What a Bacteriocin Immunity Protein Asks of an Antibody

Target, a bacteriocin immunity protein from Bacillales: MDKLTKEELIFLVKELMNPTLDNEKVSEYLDLLEKNVPHPAPSDLIFWSNEDYTAEQVVKIALNYKDE
Starting design, an antibody Fv with a heavy-chain and a light-chain variable domain: VH: QVQLQQSGAELVKPGASVKLSCKASGYRFTHFLMNWVRQRPEQGLEWIGWIDPYDGNTQYNEKFKGKATLTTDTSSSTAYMQLSRLTSEDSAVYFCARFFSSSYDTYWGQGTLVTVSA VL: DIVMTQSPATLSVTPGDRVSLSCRASQSVGYLLHWYQQKSHESPRLLIKYVSTRASGIPSRFSGSGSGSDFTLSINSVEPEDVGVYYCQNRGKGTATFGAGTKLELK

Modelled complex:
Amino acid sequence: MDKLTKEELIFLVKELMNPTLDNEKVSEYLDLLEKNVPHPAPSDLIFWSNEDYTAEQVVKIALNYKDE
Amino acid sequence: QVQLQQSGAELVKPGASVKLSCKASGYRFTHFLMNWVRQRPEQGLEWIGWIDPYDGNTQYNEKFKGKATLTTDTSSSTAYMQLSRLTSEDSAVYFCARFFSSSYDTYWGQGTLVTVSA
Amino acid sequence: DIVMTQSPATLSVTPGDRVSLSCRASQSVGYLLHWYQQKSHESPRLLIKYVSTRASGIPSRFSGSGSGSDFTLSINSVEPEDVGVYYCQNRGKGTATFGAGTKLELK
């Protein structure tokens, strides 16, 4: 499976930030996001963070994550 | 396999402090938040807070600010919770937990009983 | 603060019954609603995440539904091992809240 573009990742995050996103799509979009970023738990940036990140910020952090 | 092994039961006097530990194994400790949850006798679950072992960032339930202090030691993959100024209301079982994230499952420690008795 | 209200407090059932457990949030939580099971003398375990997605290893008799502020956990044919307390949980904006629980017991 080829990797998604930055723009596609931002789309996924924006959709996940929409509280009315179809439940069937939630798992699909989280799986796609997880497989396309080095961050181990990108859903935490969206749902669990005490920061008010934009979708663009989430994608930037997730893509720039350094796995030591 | 992922394991969260908590420290043993504590019997303490009112006014004292206690430091509970939660040793993680089977995964990269710094990749996931560590949560703490209280369960008083015959009562439900109360979320206390989380710590991010990656950078030490924390978030607390307002009810527990000033009561609980969360820390980690990444070299030993161990999370700690210090409870201060203990009263009988703090007698409970305390769990550490790694809540699910993305495709990763939830894991709970076995719980640590704290008994505050004069 | 979000309050999670679960009903009924206790539900007495016979094996084979179809049962529904209610969880209501004091304000909309979107799809950020999860269910846990705690059996006597055990740590809790995750049953359902994001309203309707079963966690790994959870039998298909468990299902979740709802949206916004009104959610249901269903067990379509209760088995004796399902006895325990069921908690809903919201997780959002860096915090978590559990409901008070519904105790499921056998008649």

Start with the site. On the target, helices supply Leu16, Asn23, Val26, Ser27, Leu30, Asp31, Glu34, Ser43, Asp44 and Phe47, and loops add Pro40, Ala41, Trp48, Ser49, Asn50 and the stretch from Tyr65 to Glu68. So there is a greasy centre with acidic groups around it. The starting heavy-chain packs Leu33, Trp50 and Phe99 on the target's Trp48, while its Arg28 pairs with the target's Asp67. The light-chain lays Tyr31 and Tyr50 over the target's Val26 and Phe47.

All the structures and verdicts here come from computation, not from the bench, so whether any of these designs really binds is unknown. Residues are numbered sequentially along each chain. Each round is judged against the baseline, the best design so far, and a mutation is carried forward only if the round beats it.

Does heavy-chain Asp52Asn, in CDR-H2, improve binding, or is it a liability?
Prediction: it improves binding, and Asn52 joins the baseline. Yet neither Asp52 nor Asn52 holds a steady contact with the target, and heavy-chain Ser102 even loses a hydrogen bond to the backbone of the target's Ser43. The contacts don't explain the gain. One inference is that shedding a negative charge helps against a target site with so many acids.

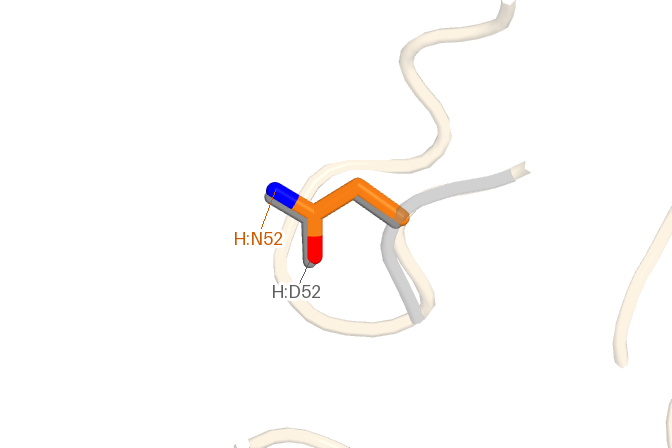
Heavy-chain Asp52Asn, with the old side chain in gray, the new one in orange and target residues in blue wherever they are close enough to be drawn. Throughout, dashed lines are the polar contacts of just the one model drawn; the text counts only contacts that most of the models share.

Give me a call on heavy-chain Tyr104Phe, in CDR-H3: keep, cut, or indifferent?
Prediction: indifferent; binding is flat, and the baseline stands. Tyr104 only grazes the target's Glu34 and Pro40, and Phe104 does the same. The swap removes a hydroxyl and keeps the ring, so the inference is that the hydroxyl does little in this version of the interface.

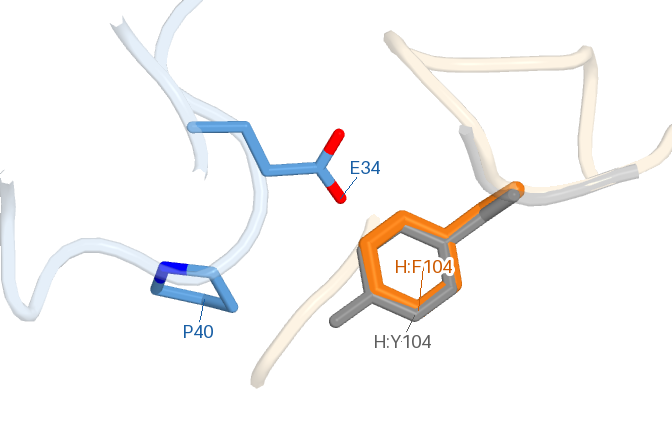
Heavy-chain Tyr104Phe beside the target's Glu34 and Pro40.

Do four mutations together, heavy-chain Phe99Ile and Ser101Gly with light-chain Ser52Thr and Gly92Leu, leave the binding affinity of the binder intact?
Prediction: no, affinity drops, and the baseline is unchanged. In CDR-H3, Ile99 still packs on the target's Trp48, but Gly101 loses the hydrogen bonds Ser101 made to Ser43 and Asp44. In the light-chain, Thr52 gains packing on Asn23, Leu92 gives up a faint touch on Phe47, and Gly94 loses its backbone pairing with Ser49. The lost polar contacts may matter most, though four changes at once leave the blame shared.

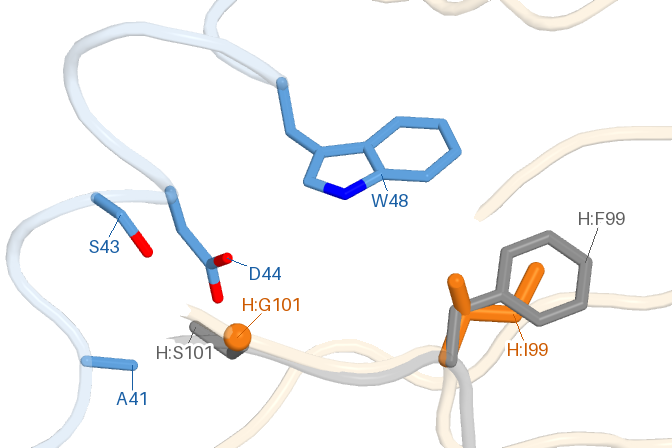
Heavy-chain Ser101Gly and Phe99Ile near the target's Ala41, Ser43, Asp44 and Trp48.

If it isn't too much trouble, could you let me know whether heavy-chain Tyr54Leu and Ser102Arg, with light-chain Tyr50Arg and Arg91Tyr, are likely to hurt the interaction with the target?
Prediction: yes, they likely hurt it badly, and the baseline holds. The model can't place this variant reliably, so there are no new contacts to read. At stake are the packing of Tyr54 on the target's Tyr65, the hydrogen bonds of Ser102 to Ser43, the packing of light-chain Tyr50 on Val26, Leu30 and Phe47, and that of Arg91 on Trp48. A charged arginine at light-chain 50 looks ill suited to that greasy patch, but this is an inference about one change in four.

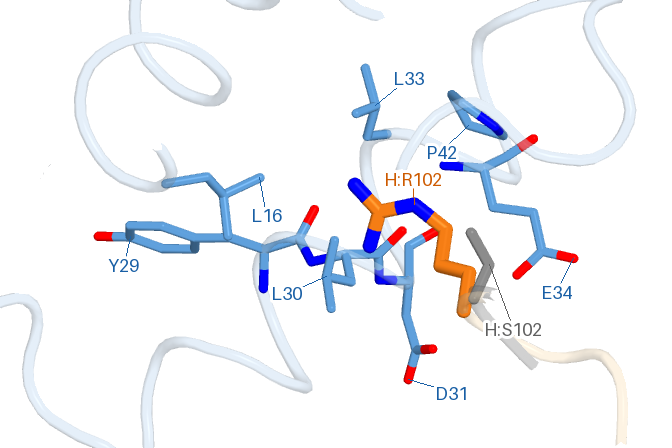
Heavy-chain Ser102Arg laid onto the earlier design's pose, near the target's Leu30, Asp31, Glu34 and Pro42.

Do heavy-chain Trp50His and Phe99Tyr, with light-chain Val51Leu and Gly94Phe, reduce the binder's affinity for the target?
Prediction: yes, they reduce it sharply, and the baseline stays put. His50 in CDR-H2 keeps the target's Trp48 but lets go of Asn50, while Tyr99 still packs on Trp48. Leu51 gains packing on Asn23. Phe94 in CDR-L3 trades a backbone pairing with Ser49 for packing on Asn50. Elsewhere, Ser101 swaps its bonds to Ser43 and Asp44 for one to Glu34, and light-chain Ala96 comes off Trp48. The loosened grip around Trp48 is a plausible cause, but no single mutation can be charged with it.

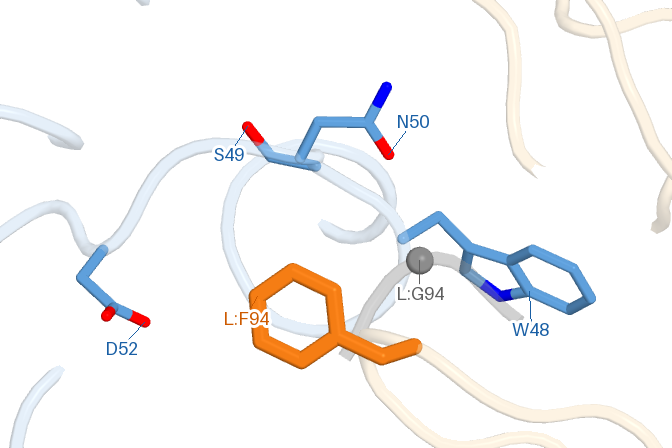
Light-chain Gly94Phe near the target's Trp48, Ser49 and Asn50.

Does light-chain Arg91Phe, in CDR-L3, improve binding, or is it a liability?
Prediction: it improves binding, and Phe91 enters the baseline. Arg91 packs on the target's Trp48; Phe91 keeps that and adds Phe47. Heavy-chain Ser101 drops its bond to Ser43 but keeps Asp44. Here the mutation stands alone, so the credit is its own. The likely reason is that an uncharged aromatic ring suits two aromatic neighbours better than a charged side chain does.

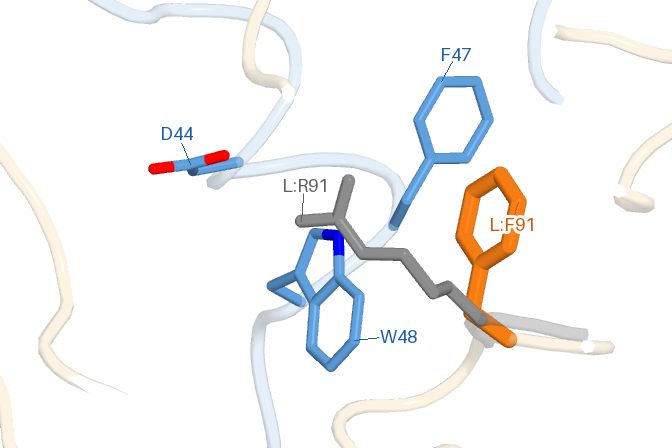
Light-chain Arg91Phe near the target's Asp44, Phe47 and Trp48.

Give me a call on heavy-chain Ser103Leu, in CDR-H3: keep, cut, or indifferent?
Prediction: indifferent; binding is flat, and Ser103 stays in the baseline. Ser103 bonds to the target's Glu34 through both its backbone and its side chain. Leu103 keeps the backbone bond and replaces the other with packing on the same residue. The inference is a fair trade, one polar contact for one nonpolar.

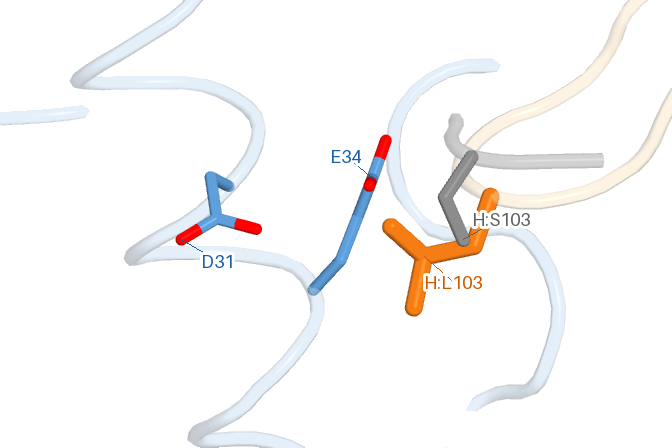
Heavy-chain Ser103Leu near the target's Asp31 and Glu34.

Do heavy-chain Ser103Tyr and light-chain Gln89Leu, Gly92Gln and Gly94Phe, taken together, leave the binding affinity of the binder intact?
Prediction: no, affinity drops steeply, and the baseline remains. Once more the modelled pose is too uncertain to read. Before the change, Ser103 holds the target's Glu34, Gly94 pairs through its backbone with Phe47 and Ser49, Gly92 grazes Phe47, and Gln89 has no steady contact. Bulk at the glycines may be hard to fit, but the round cannot say which change does the damage.

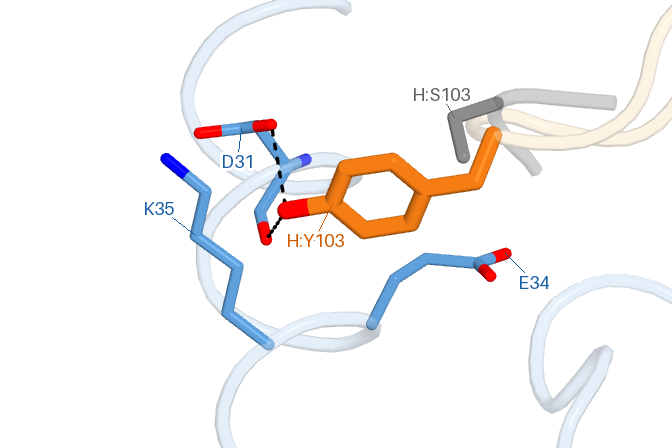
Heavy-chain Ser103Tyr near the target's Asp31, Glu34 and Lys35.

If you don't mind my asking, is heavy-chain Ser101Tyr, in CDR-H3, likely to hurt the interaction with the target?
Prediction: no, the interaction probably stays the same, and so does the baseline. Tyr101 keeps the hydrogen bond to the target's Asp44 and adds packing on Asp44 and Ala41. Against that, neighbouring Ser102 loses both its bonds to Ser43, while gaining packing on Leu30. Gains and losses seem to cancel.

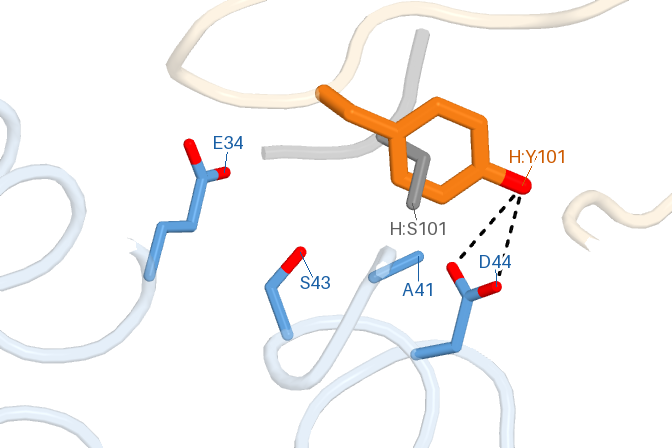
Heavy-chain Ser101Tyr near the target's Glu34, Ala41, Ser43 and Asp44.

Does light-chain Lys93Asn, in CDR-L3, reduce the binder's affinity for the target?
Prediction: no, it leaves it as is, and the baseline keeps Lys93. Both residues meet the target's Phe47 through paired backbones, a contact that doesn't depend on the side chain. That is probably why the swap costs nothing. Heavy-chain Ser102 also picks up a bond to Glu34, with no visible benefit.

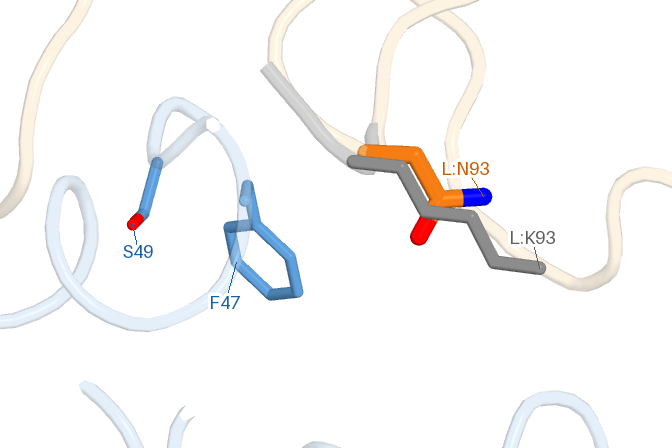
Light-chain Lys93Asn near the target's Phe47 and Ser49.

Do heavy-chain Phe100Thr, Ser103Leu and Thr106Ser, together with light-chain Lys93Asn, improve binding, or are they a liability?
Prediction: they improve binding, and all four join the baseline. Leu103 now packs on the target's Ser27, Leu30 and Asp31, giving up its bonds to Glu34. Ser102 and Tyr104 partly cover that loss, one bonding to Glu34 and the other packing on it. Thr100 just grazes Trp48, Ser106 touches nothing steadily, and Asn93 keeps the backbone pairing with Phe47. Ser103Leu and Lys93Asn were each flat alone, so the gain may lie in the combination, or in Phe100Thr or Thr106Ser, which have not been tried singly.

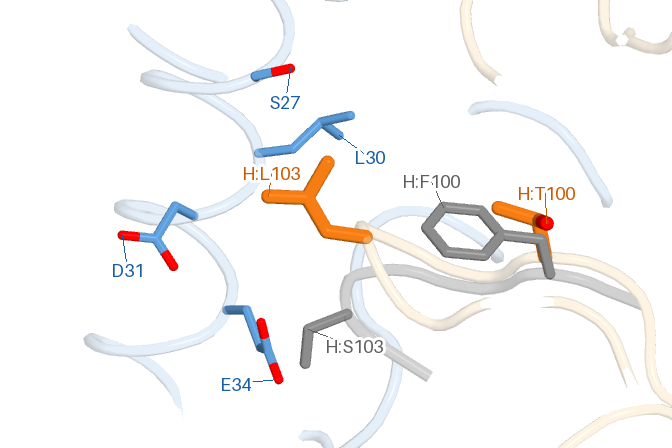
Heavy-chain Ser103Leu and Phe100Thr near the target's Ser27, Leu30, Asp31 and Glu34.

Give me a call on heavy-chain Tyr54Ala, in CDR-H2: keep, cut, or indifferent?
Prediction: indifferent; binding is flat, and Tyr54 stays. That may surprise you, because Tyr54 packs on the target's Tyr65 and Glu68 and bonds to the backbone of Lys66, and Ala54 keeps none of it. The contacts alone would suggest a loss, so they don't explain this result.

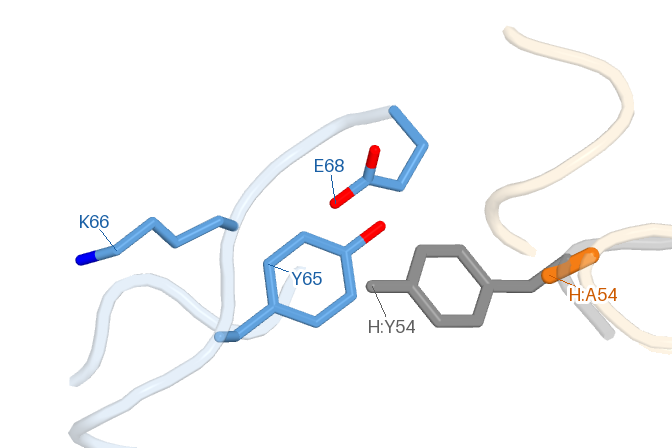
Heavy-chain Tyr54Ala near the target's Tyr65, Lys66 and Glu68.

Does heavy-chain Leu103Val, in CDR-H3, leave the binding affinity of the binder intact?
Prediction: yes, affinity is intact, and Leu103 remains in the baseline. The shorter Val103 loses the target's Ser27 but still packs on Leu30 and Asp31. It is still a nonpolar side chain against Leu30, which probably accounts for the tie.

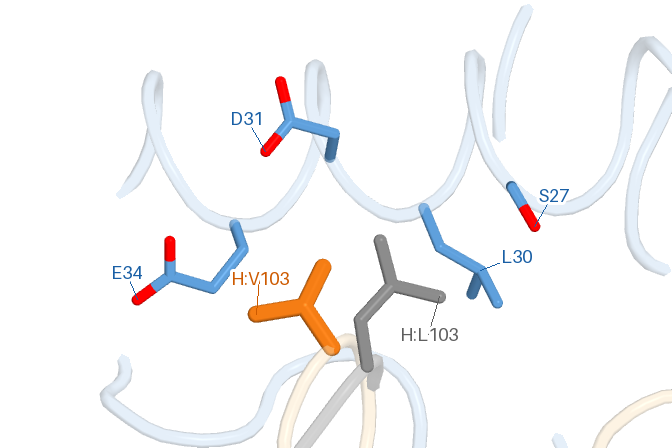
Heavy-chain Leu103Val near the target's Ser27, Leu30, Asp31 and Glu34.

Could you let me know whether heavy-chain Thr30His and light-chain Ser52Ala, Phe91Gly and Gly92Glu are likely to hurt the interaction with the target?
Prediction: yes, they likely hurt it severely, and the baseline stands. His30 in CDR-H1 gains a hydrogen bond to the target's Asp67. But Gly91 only grazes Phe47 and Trp48, where Phe91 packed firmly. Ala52 loses a faint touch on Asn23, Glu92 still just brushes Phe47, and Ser102 loses its bond to Glu34. Losing the aromatic ring at 91 is the likeliest cause, though the round doesn't isolate it.

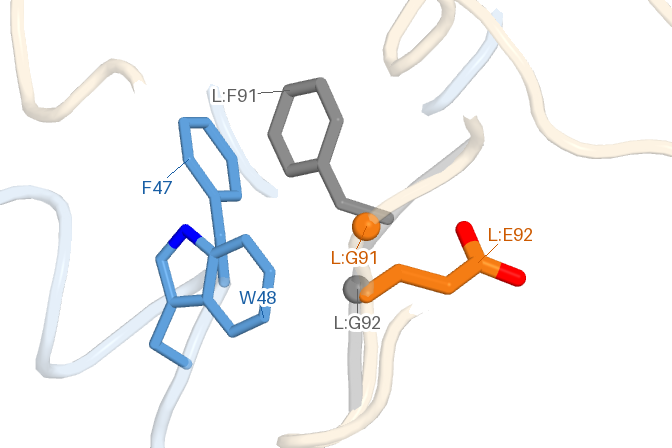
Light-chain Phe91Gly and Gly92Glu near the target's Phe47 and Trp48.

Do heavy-chain Tyr54Arg, Ser101Gln and Tyr104Lys, with light-chain Leu32Ile, reduce the binder's affinity for the target?
Prediction: yes, they reduce it greatly, and the baseline is kept. On paper the contacts look healthy. Arg54 holds the target's Tyr65 and the backbone of Lys66, losing only Glu68; Gln101 keeps Asp44; Lys104 forms a salt bridge with Glu34; Ile32 still packs on Phe47. Nothing in that list explains the fall, which is a useful warning against judging a design by its contacts alone.

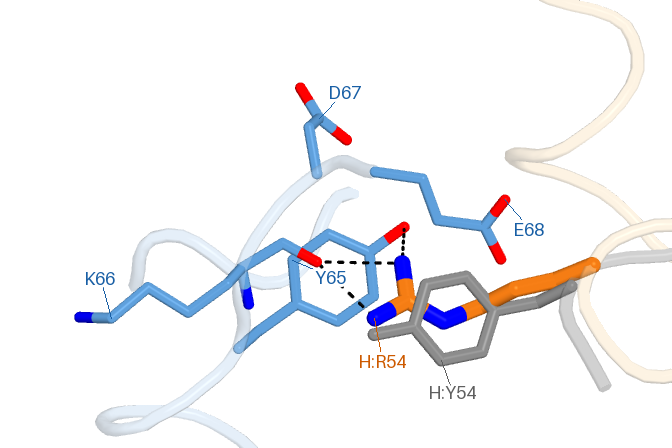
Heavy-chain Tyr54Arg near the target's Tyr65, Lys66, Asp67 and Glu68.

Does heavy-chain Ser102Thr, in CDR-H3, improve binding, or is it a liability?
Prediction: neither; it's neutral, and Ser102 stays. Thr102 keeps the backbone bond to the target's Ser43 and swaps the bond to Glu34 for packing on Glu34, Ala41, Pro42 and Ser43. Meanwhile Tyr104 loses its packing on Glu34. The extra methyl group probably buys about as much as it costs.

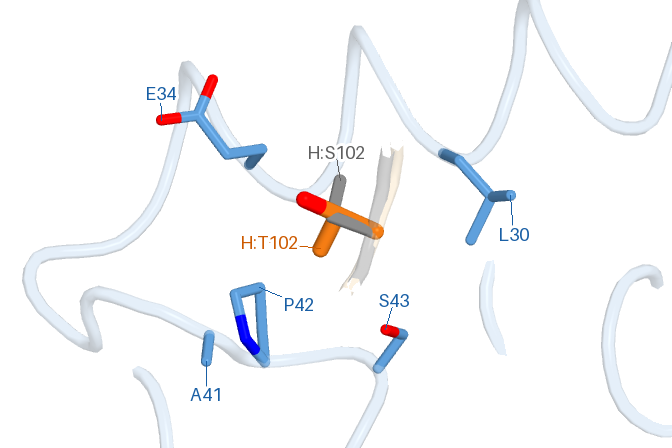
Heavy-chain Ser102Thr near the target's Leu30, Glu34, Ala41, Pro42 and Ser43.

Give me a call on heavy-chain Ser101Met, in CDR-H3: keep, cut, or indifferent?
Prediction: cut; binding worsens a great deal, and the baseline keeps Ser101. Met101 packs on the target's Ala41 but loses the hydrogen bond to Asp44. Nearby, Ser102 loses Glu34 and Leu103 loses Ser27. This is a single mutation, so the fall belongs to it. The inference is that a nonpolar side chain cannot satisfy the acid at Asp44.

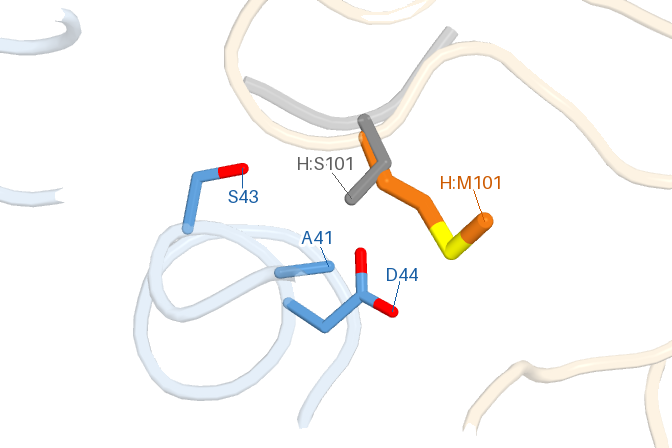
Heavy-chain Ser101Met near the target's Ala41, Ser43 and Asp44.

The best design overall carries heavy-chain Asp52Asn, Phe100Thr, Ser103Leu and Thr106Ser, with light-chain Arg91Phe and Lys93Asn. It is predicted to bind far better than the starting design, and its interface is modelled with confidence.
Final design: VH: QVQLQQSGAELVKPGASVKLSCKASGYRFTHFLMNWVRQRPEQGLEWIGWINPYDGNTQYNEKFKGKATLTTDTSSSTAYMQLSRLTSEDSAVYFCARFTSSLYDSYWGQGTLVTVSA VL: DIVMTQSPATLSVTPGDRVSLSCRASQSVGYLLHWYQQKSHESPRLLIKYVSTRASGIPSRFSGSGSGSDFTLSINSVEPEDVGVYYCQNFGNGTATFGAGTKLELK

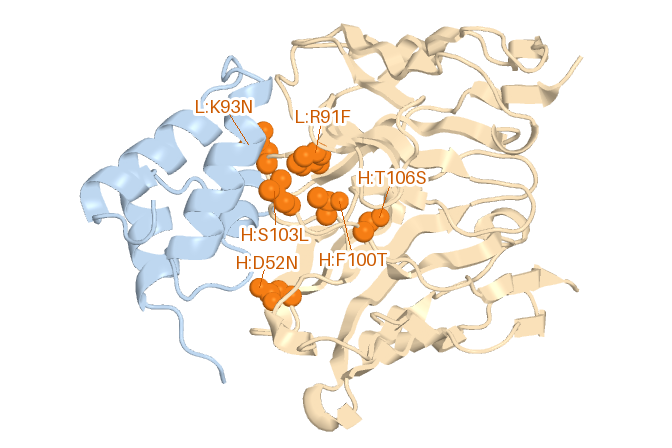
The whole final complex, with the target in pale blue, the binder in pale orange and the side chains that differ from the start as orange spheres.

So what does this target want from a binder? The predictions favor an aromatic, uncharged side chain at light-chain 91, against the target's Phe47 and Trp48. They favor a side chain at heavy-chain 101 that can hydrogen-bond to Asp44: serine and tyrosine score alike, methionine fails alone, and glycine sits in a losing group. Glutamine keeps the bond but also sits in a losing group, so the bond is no guarantee. At heavy-chain 103, leucine or valine against Leu30 serves the final design equally well.

Other positions are more forgiving. Heavy-chain 102 accepts serine or threonine, light-chain 93 accepts lysine or asparagine, and heavy-chain 54 tolerates even alanine. At heavy-chain 52, asparagine is favored over aspartate, for reasons the contacts don't show.

What should you avoid? With less certainty, since these changes came in groups, be wary of arginine at light-chain 50, of bulk at light-chain 94, and of replacing heavy-chain Trp50, which packs on Trp48 and Asn50. And keep the last caution in mind: a variant can hold nearly all its contacts and still be predicted to bind much worse.